Nanobody variants against a thiamin biosynthesis sulfur carrier protein

The surface that this nanobody covered on its target, a bacterial thiamin biosynthesis sulfur carrier protein, ran across exposed strands and out along the C-terminal tail. Nonpolar side chains filled its middle, and charged residues lined its edges.

Target sequence: MLTLTVNGKTRTYHNLASLSDLLQQLQFDPERVAIEYNGTIVTRDRFATTALHTGDRVEIVQFVGGG

Starting nanobody: EVQLVESGGGLVKPGGSLRLSCAASGFTVSGYIMAWFRQAPGKEREFVSAIFRPGIEDYARSVKGRFTISRDNAKNSLYLQMNSLRAEDTAVYYCAAFPGFGGSFGGGAEDYWGQGTLVTVSS

Computed backbone of the complex, before any changes:
Amino acid sequence: MLTLTVNGKTRTYHNLASLSDLLQQLQFDPERVAIEYNGTIVTRDRFATTALHTGDRVEIVQFVGGG
Amino acid sequence: EVQLVESGGGLVKPGGSLRLSCAASGFTVSGYIMAWFRQAPGKEREFVSAIFRPGIEDYARSVKGRFTISRDNAKNSLYLQMNSLRAEDTAVYYCAAFPGFGGSFGGGAEDYWGQGTLVTVSS
Repeated sequence: MLTLTVNGKTRTYHNLASLSDLLQQLQFDPERVAIEYNGTIVTRDRFATTALHTGDRVEIVQFVGGG
Repeated sequence: EVQLVESGGGLVKPGGSLRLSCAASGFTVSGYIMAWFRQAPGKEREFVSAIFRPGIEDYARSVKGRFTISRDNAKNSLYLQMNSLRAEDTAVYYCAAFPGFGGSFGGGAEDYWGQGTLVTVSS
């Protein structure tokens, strides 16, 4: 159970450990987002290996494109 | 008036190289997330690469190691160097600009798109 601030909103999340897990729970396509993790830009090849902890701040920009 | 104008597309053989250019006007590229997308016939538009600032670039898995994105702020331009081209790289390539972090997310109102340049990779 993790408490994260995502796009300025603090919420509790269950059953996740990485940025990839967060994107899956939020139903974002990892091929259509950019992420700033605690002030640092994270490239998509790092999404699966970037671990999340309570108190982390994540900013997600979604690139608009057809579904 | 905002414009993004792509150029440099063409016909190239597998294994070849091509360099795409995108000239921006009406805004300053350094203030935006600049990106390349592509769309093959009958498929959805897909992400290719983005540049956030010098030294911070992102690539789709299918192009990482073969394509290089760059930005020239003095010329207000974005580039995509494409090496080791494959038939699956055939598409219309689009230049795009998105507001940076802390702005609107996912909305189309402040995104800018070019009209595209065709790249054909064929024997």

All structures and outcomes here were computed, and none was checked by experiment. Residues are numbered sequentially along each chain, without an antibody numbering scheme.

In the starting model, binder Ile33, Phe37, Phe47 and Phe98 gathered around Phe63 of the target's tail. Phe101 in CDR3 lay across the target's strands, and Phe52 and Ile56 in CDR2 met target Ile41. Salt bridges joined binder Glu44 to target Arg32, binder Asp58 to target Arg44, and binder Lys64 to target Asp45. Each round mutated the best design so far and was judged against it.

1. E57Q left predicted binding about the same. Binder Glu57, in CDR2, only grazed target Thr43, and glutamine did likewise, so the negative charge seemed to matter little. The starting design remained the best design so far.

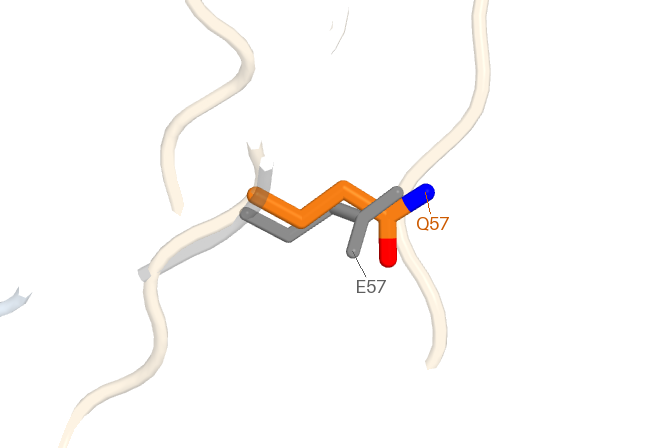
E57Q, with the old side chain in gray and the new one in orange; target residues, blue in the close-ups, were too distant to be drawn here. Throughout, dashed lines are the polar contacts of just the one model drawn; the text goes by what most predictions agree on, which may be fewer bonds.

2. D58R gave a poorer predicted binder. Asp58 in CDR2 had rested against target Thr43 and Arg44, forming a salt bridge with Arg44 and a hydrogen bond to its backbone. The variant could not be placed reliably on the target, so its contacts were unknown, but a positive charge facing Arg44 probably turned attraction into repulsion. Asp58 stayed.

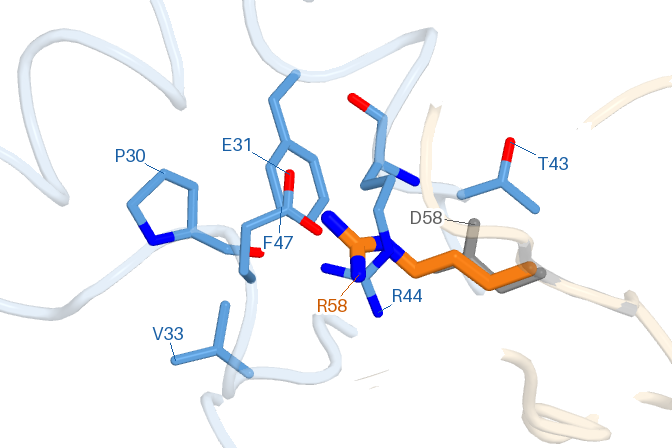
D58R, with the variant laid onto the earlier pose beside target Glu31, Val33, Thr43 and Arg44.

3. G106I made no appreciable difference to the prediction. Neither glycine nor isoleucine at this CDR3 position kept a lasting contact with the target, so the added nonpolar side chain apparently had nothing to cover. It was not carried forward.

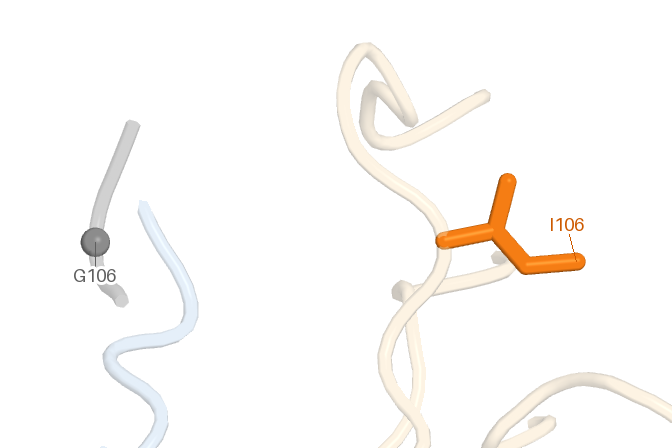
G106I, with the old binder laid onto the new pose and no target residue near enough to draw.

4. F98N+D111N was predicted to bind better, and this pair of CDR3 mutations entered the best design so far. Binder Phe98 had leaned on target Phe63; Asn98 kept that contact, reached Val61 and hydrogen-bonded to the backbone of Gln62. Binder Asp111 had scarcely reached target Val64, whereas Asn111 lay against Phe63 and Val64 and bonded to the Val64 backbone. The pose shifted, bringing binder Ala35 and Ala96 onto target Phe63 and binder Pro54 onto target Ile41, while binder Phe47 left Phe63. An amide can both donate and accept hydrogen bonds, which plausibly suited the exposed backbone, but neither mutation could be credited alone.

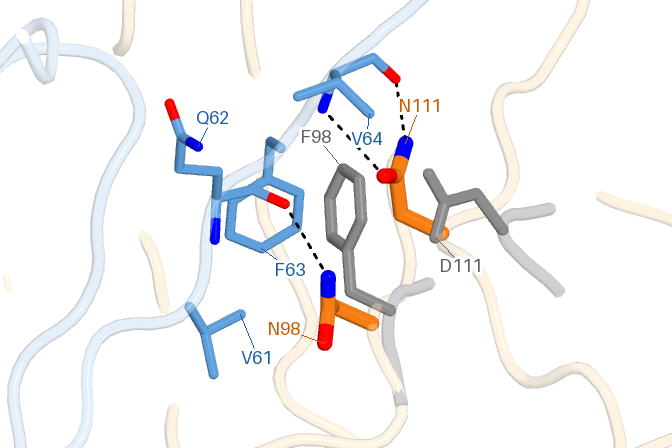
F98N+D111N beside target Val61, Gln62, Phe63 and Val64.

5. F101N made the nanobody less likely to bind, by the model. The ring of Phe101 in CDR3 had covered target Ala34, Ile35, Glu36, Ile41, Glu59 and Val61. Asparagine offered only a hydrogen bond to Glu59, which probably could not repay the loss of so much buried surface. Phe101 was retained.

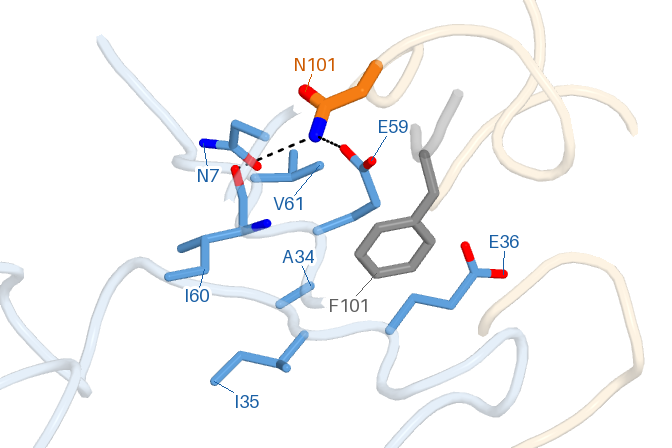
F101N among target residues including Ala34, Ile35, Glu36, Glu59 and Val61.

6. F52Y produced a better predicted binder and was carried forward. At this CDR2 position, tyrosine sat against target Ala34 and Ile41 just as phenylalanine had. The mutation preserved the ring and added a hydroxyl, but the unchanged contacts did not explain the gain.

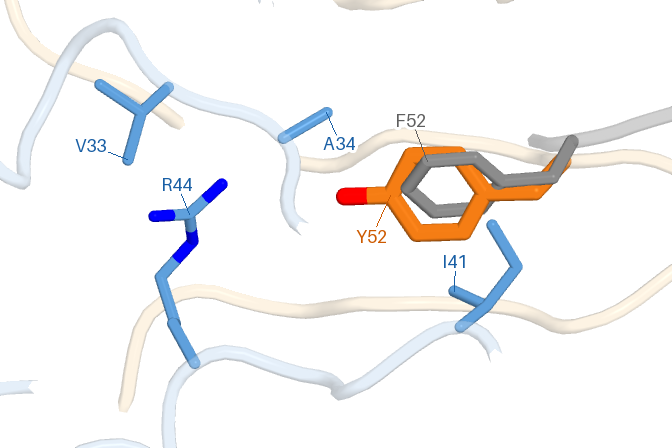
F52Y near target Val33, Ala34, Ile41 and Arg44.

7. With N111Y, the nanobody was predicted to bind far worse. Tyrosine still touched target Phe63, but it lost both the contact with Val64 and the hydrogen bond to that residue's backbone. The binder's framework was affected too: Arg45 left target Gly66 for a backbone hydrogen bond with target Arg32, and Phe47 lost its backbone hydrogen bond to target Glu31. The large ring probably could not fit the tail as the short amide had, and Asn111 was kept.

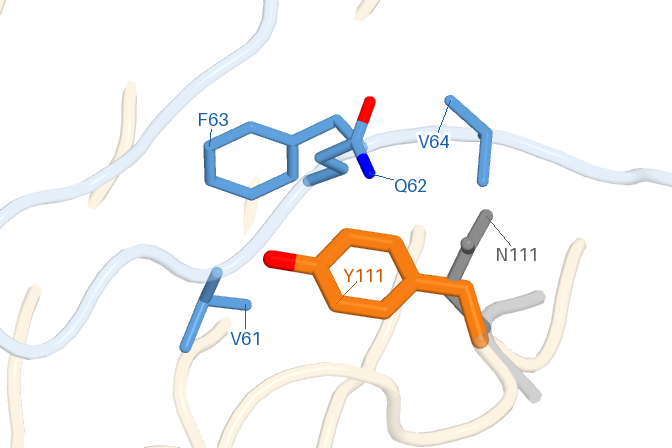
N111Y alongside target Val61, Gln62, Phe63 and Val64.

8. A35F yielded a much poorer predicted binder and was dropped. Both side chains at this CDR1 position contacted target Phe63, but with phenylalanine, binder Arg45 came off target Gly66 and the backbone bond between binder Phe47 and target Glu31 disappeared. A likely reading was that alanine left room for the target's ring, while a second ring crowded it.

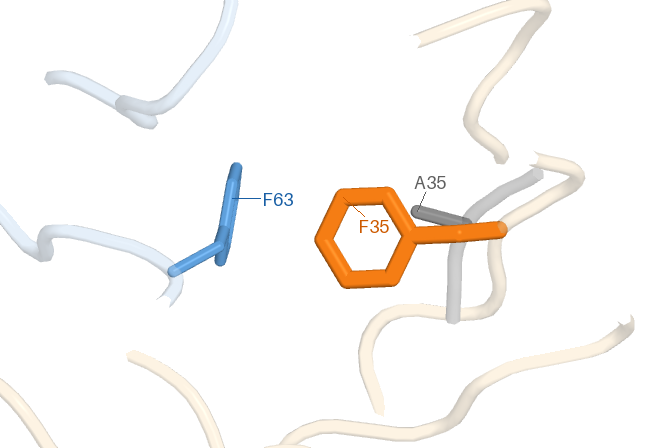
A35F next to target Phe63.

9. N98D was predicted to bind worse. Aspartate, nearly the same shape as asparagine, stayed against target Val61 and Phe63 but lost the hydrogen bond to the Gln62 backbone. A charged carboxylate cannot donate a hydrogen bond, which suggested that the amide's donor group mattered here. Binder Asn111 picked up a bond to the Gln62 backbone, apparently without making up the difference, so Asn98 remained.

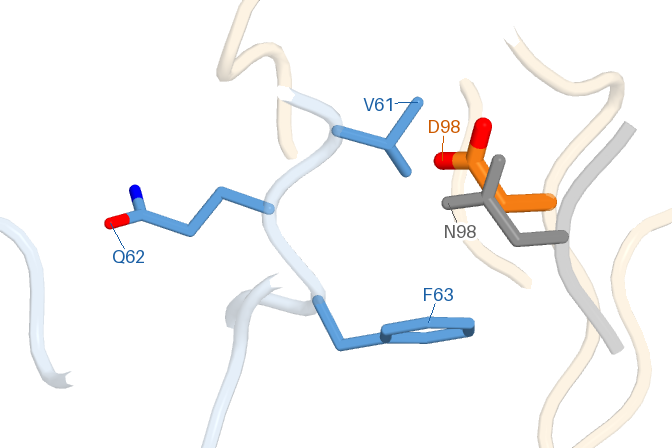
N98D with target Val61, Gln62 and Phe63.

10. After E57L, the design was about as likely to bind as before, by the model. Leucine, like glutamate and glutamine, merely brushed target Thr43. Charged, polar and nonpolar side chains had now fared alike, as might be expected at the margin of an interface. Glu57 was left in place.

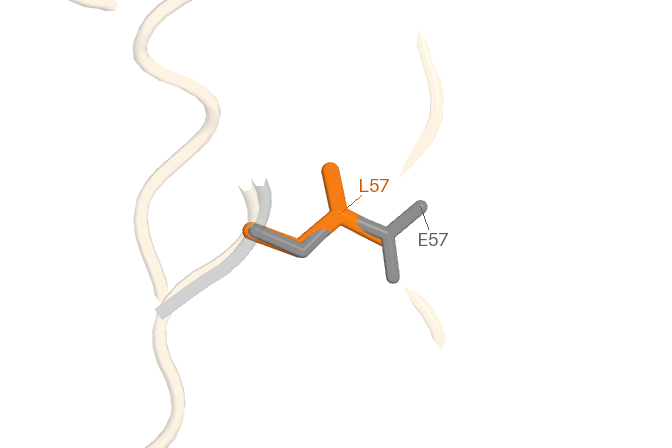
E57L, with no target residue close enough to be shown.

11. N98W made a poorer predicted binder and was set aside. Tryptophan kept contact with target Phe63 and bonded to the Val64 backbone, but gave up Val61 and the bond to Gln62. Among the surrounding changes, binder Phe47 moved onto target Phe63 and lost its backbone bond to target Glu31, while binder Ala35 lost touch with Phe63. Both replacements for Asn98 had thus forfeited its bond to Gln62, supporting the inference that this particular bond was useful.

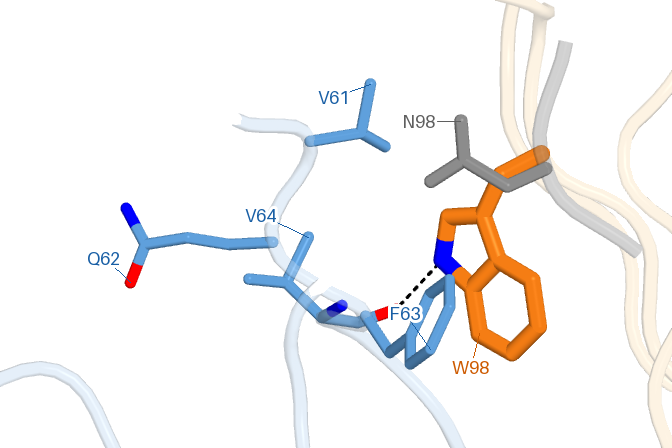
N98W beside target Val61, Gln62, Phe63 and Val64.

12. I33Y left the nanobody less likely to bind, by the model. Ile33 in CDR1 had been part of the nonpolar wall around target Phe63, and tyrosine lay against target Ala34 instead. New contacts from binder Arg53 to target Ile41 and from binder Phe101 to target Ile60 did not appear to compensate for uncovering part of Phe63. Ile33 stayed.

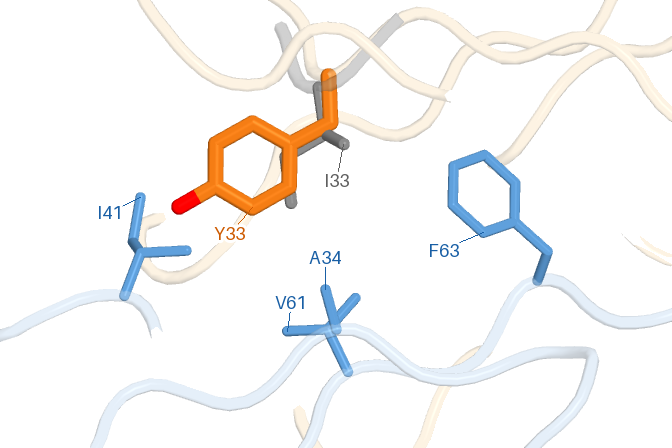
I33Y among target Ala34, Ile41, Val61 and Phe63.

13. N111L was predicted to bind much worse and was discarded. Leucine held on to target Phe63 but lost Val64 and the hydrogen bond to its backbone, and the framework contacts changed as they had with tyrosine. Because leucine is close to asparagine in size, the missing amide was a better explanation for both results than bulk alone.

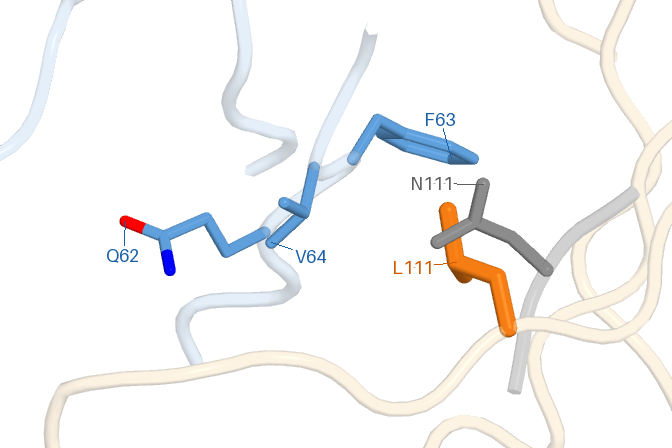
N111L near target Gln62, Phe63 and Val64.

14. Y52I was predicted to bind about equally well, so Tyr52 stayed in the best design so far. Isoleucine covered the same target residues, Ala34 and Ile41, and neighboring binder Arg53 gained a salt bridge with target Glu36 and a contact with Ile41. An aromatic ring therefore seemed dispensable, although the new Arg53 contacts may have offset some loss.

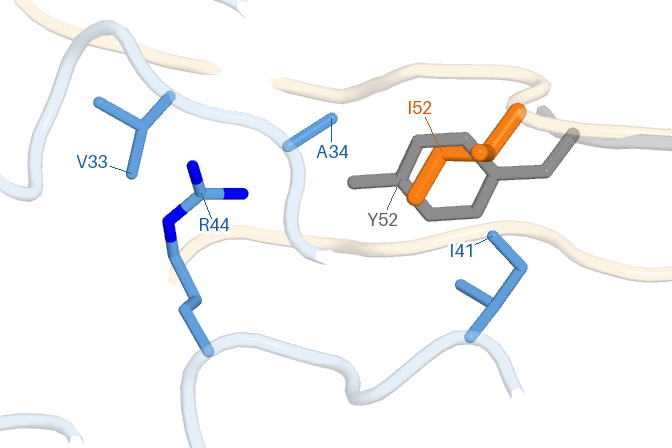
Y52I with target Val33, Ala34, Ile41 and Arg44.

15. D58W made binding far less likely, by the model. Tryptophan abandoned target Thr43 and Arg44, salt bridge included, and instead lay against Val33, Ala34 and Phe63 with a hydrogen bond to the Val33 backbone. In the shifted pose, binder Phe47 and Ala50 met target Phe63 as binder Ala35 left it, and binder Arg61 paired with target Glu31. These new contacts apparently could not replace an acid anchored on Arg44, and Asp58 was retained.

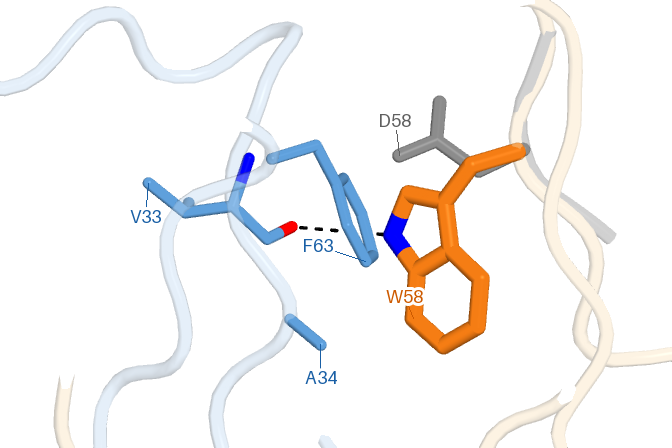
D58W, with the old binder laid onto the new pose beside target Val33, Ala34 and Phe63.

16. Y52T resulted in a far poorer predicted binder and was not kept. Tyr52 had rested on target Ala34 and Ile41, but the variant's placement was too uncertain for contacts to be assigned. Threonine branches like the tolerated isoleucine yet is smaller and more polar, so it may have offered too little nonpolar surface for this patch.

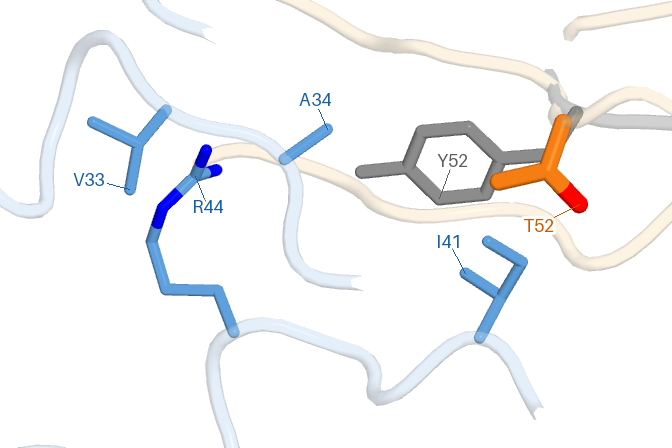
Y52T alongside target Val33, Ala34, Ile41 and Arg44.

17. With D58E, the nanobody was predicted to bind better and became the best design so far. Glutamate preserved the contacts with target Thr43 and Arg44, including the salt bridge and backbone hydrogen bond. Binder Arg53 gained a salt bridge with target Glu36 and a contact with Ile41. Against this, Glu58 came near the like charge of target Asp45, which lost its salt bridge with binder Lys64. The longer acid may have let CDR2 settle more comfortably, though the same Arg53 contacts had accompanied Y52I without a gain.

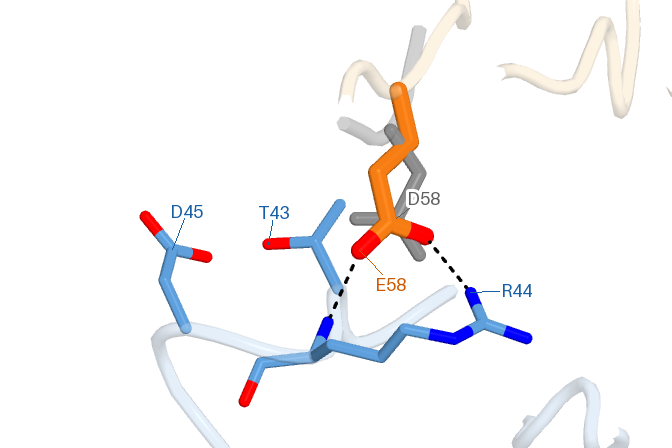
D58E beside target Thr43, Arg44 and Asp45.

18. A97Y was predicted to bind far worse, and Ala97 stayed. Both alanine and tyrosine at this position, at the base of CDR3, made only glancing contact with target Phe63, so the contacts did not account for the result. One possibility was that the large ring disturbed the nanobody's own packing.

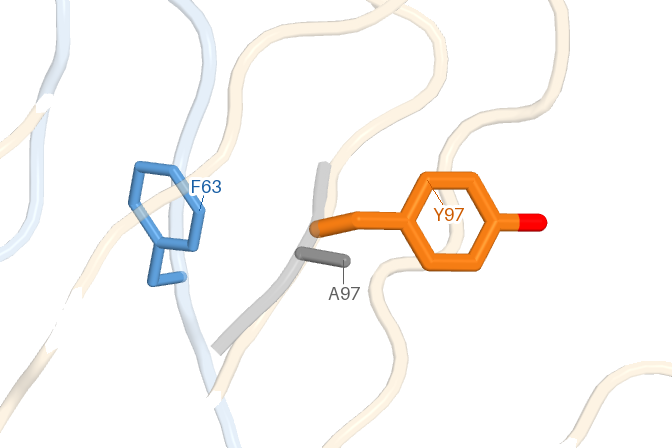
A97Y near target Phe63.

19. Y52D left the design much less likely to bind, by the model. In the best design so far, Tyr52 covered target Ala34 and Ile41 and by now also hydrogen-bonded to target Arg44. No dependable pose emerged for the aspartate variant. As with threonine, a small polar side chain probably suited the nonpolar patch poorly, even with a positive charge nearby. Tyr52 was kept.

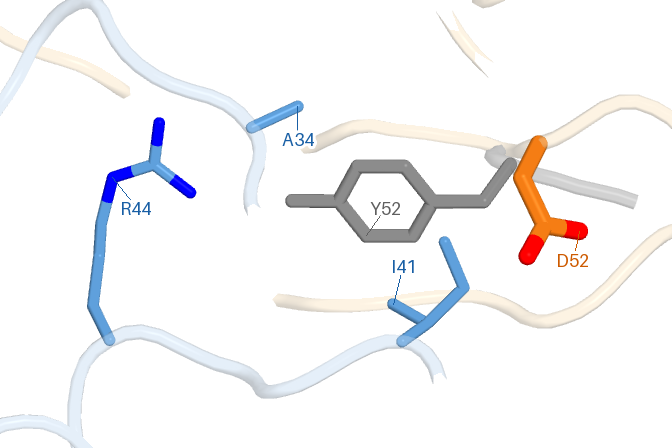
Y52D, with the variant laid onto the earlier pose near target Ala34, Ile41 and Arg44.

The best design overall came from round 17 and carried F52Y+D58E+F98N+D111N. It was predicted to bind far better than the starting nanobody, and its interface was modelled with confidence.

Final nanobody: EVQLVESGGGLVKPGGSLRLSCAASGFTVSGYIMAWFRQAPGKEREFVSAIYRPGIEEYARSVKGRFTISRDNAKNSLYLQMNSLRAEDTAVYYCAANPGFGGSFGGGAENYWGQGTLVTVSS

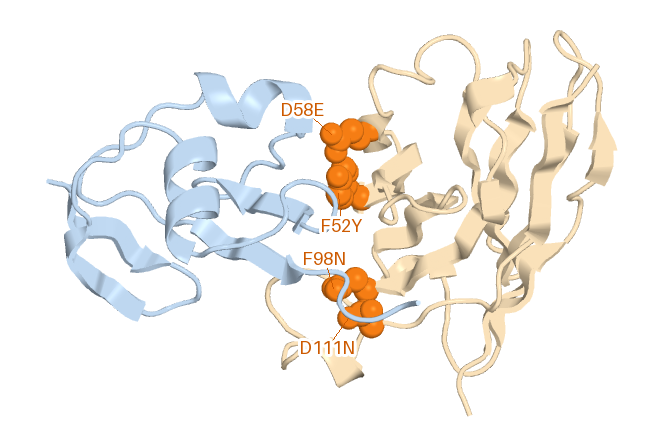
The whole final complex, with the target in pale blue, the binder in pale orange and the side chains that differ from the start as orange spheres.

Taken together, the predictions favored a binder that enclosed target Phe63 and hydrogen-bonded to the backbone on either side of it. Binder Ile33, Ala35, Phe37, Ala96 and Trp113 supplied the nonpolar lining, while Asn98 and Asn111 supplied short amides for the backbone of target Gln62 and Val64. Every replacement tried for those asparagines fared worse, most severely at position 111.

Away from the tail, the predictions favored a broad nonpolar side chain, Phe101, over the target's strands, and a sizeable, largely nonpolar one such as tyrosine or isoleucine at binder position 52, against target Ala34 and Ile41. Binder position 58 needed an acid facing target Arg44, with glutamate ahead of aspartate, whereas positions 57 and 106 were indifferent to the mutations tried. The changes to avoid in the binder, by the model, were aromatic rings at 33, 35 or 97, small polar residues at 52 or 101, loss of the acid at 58, and loss of the amide at 98 or 111.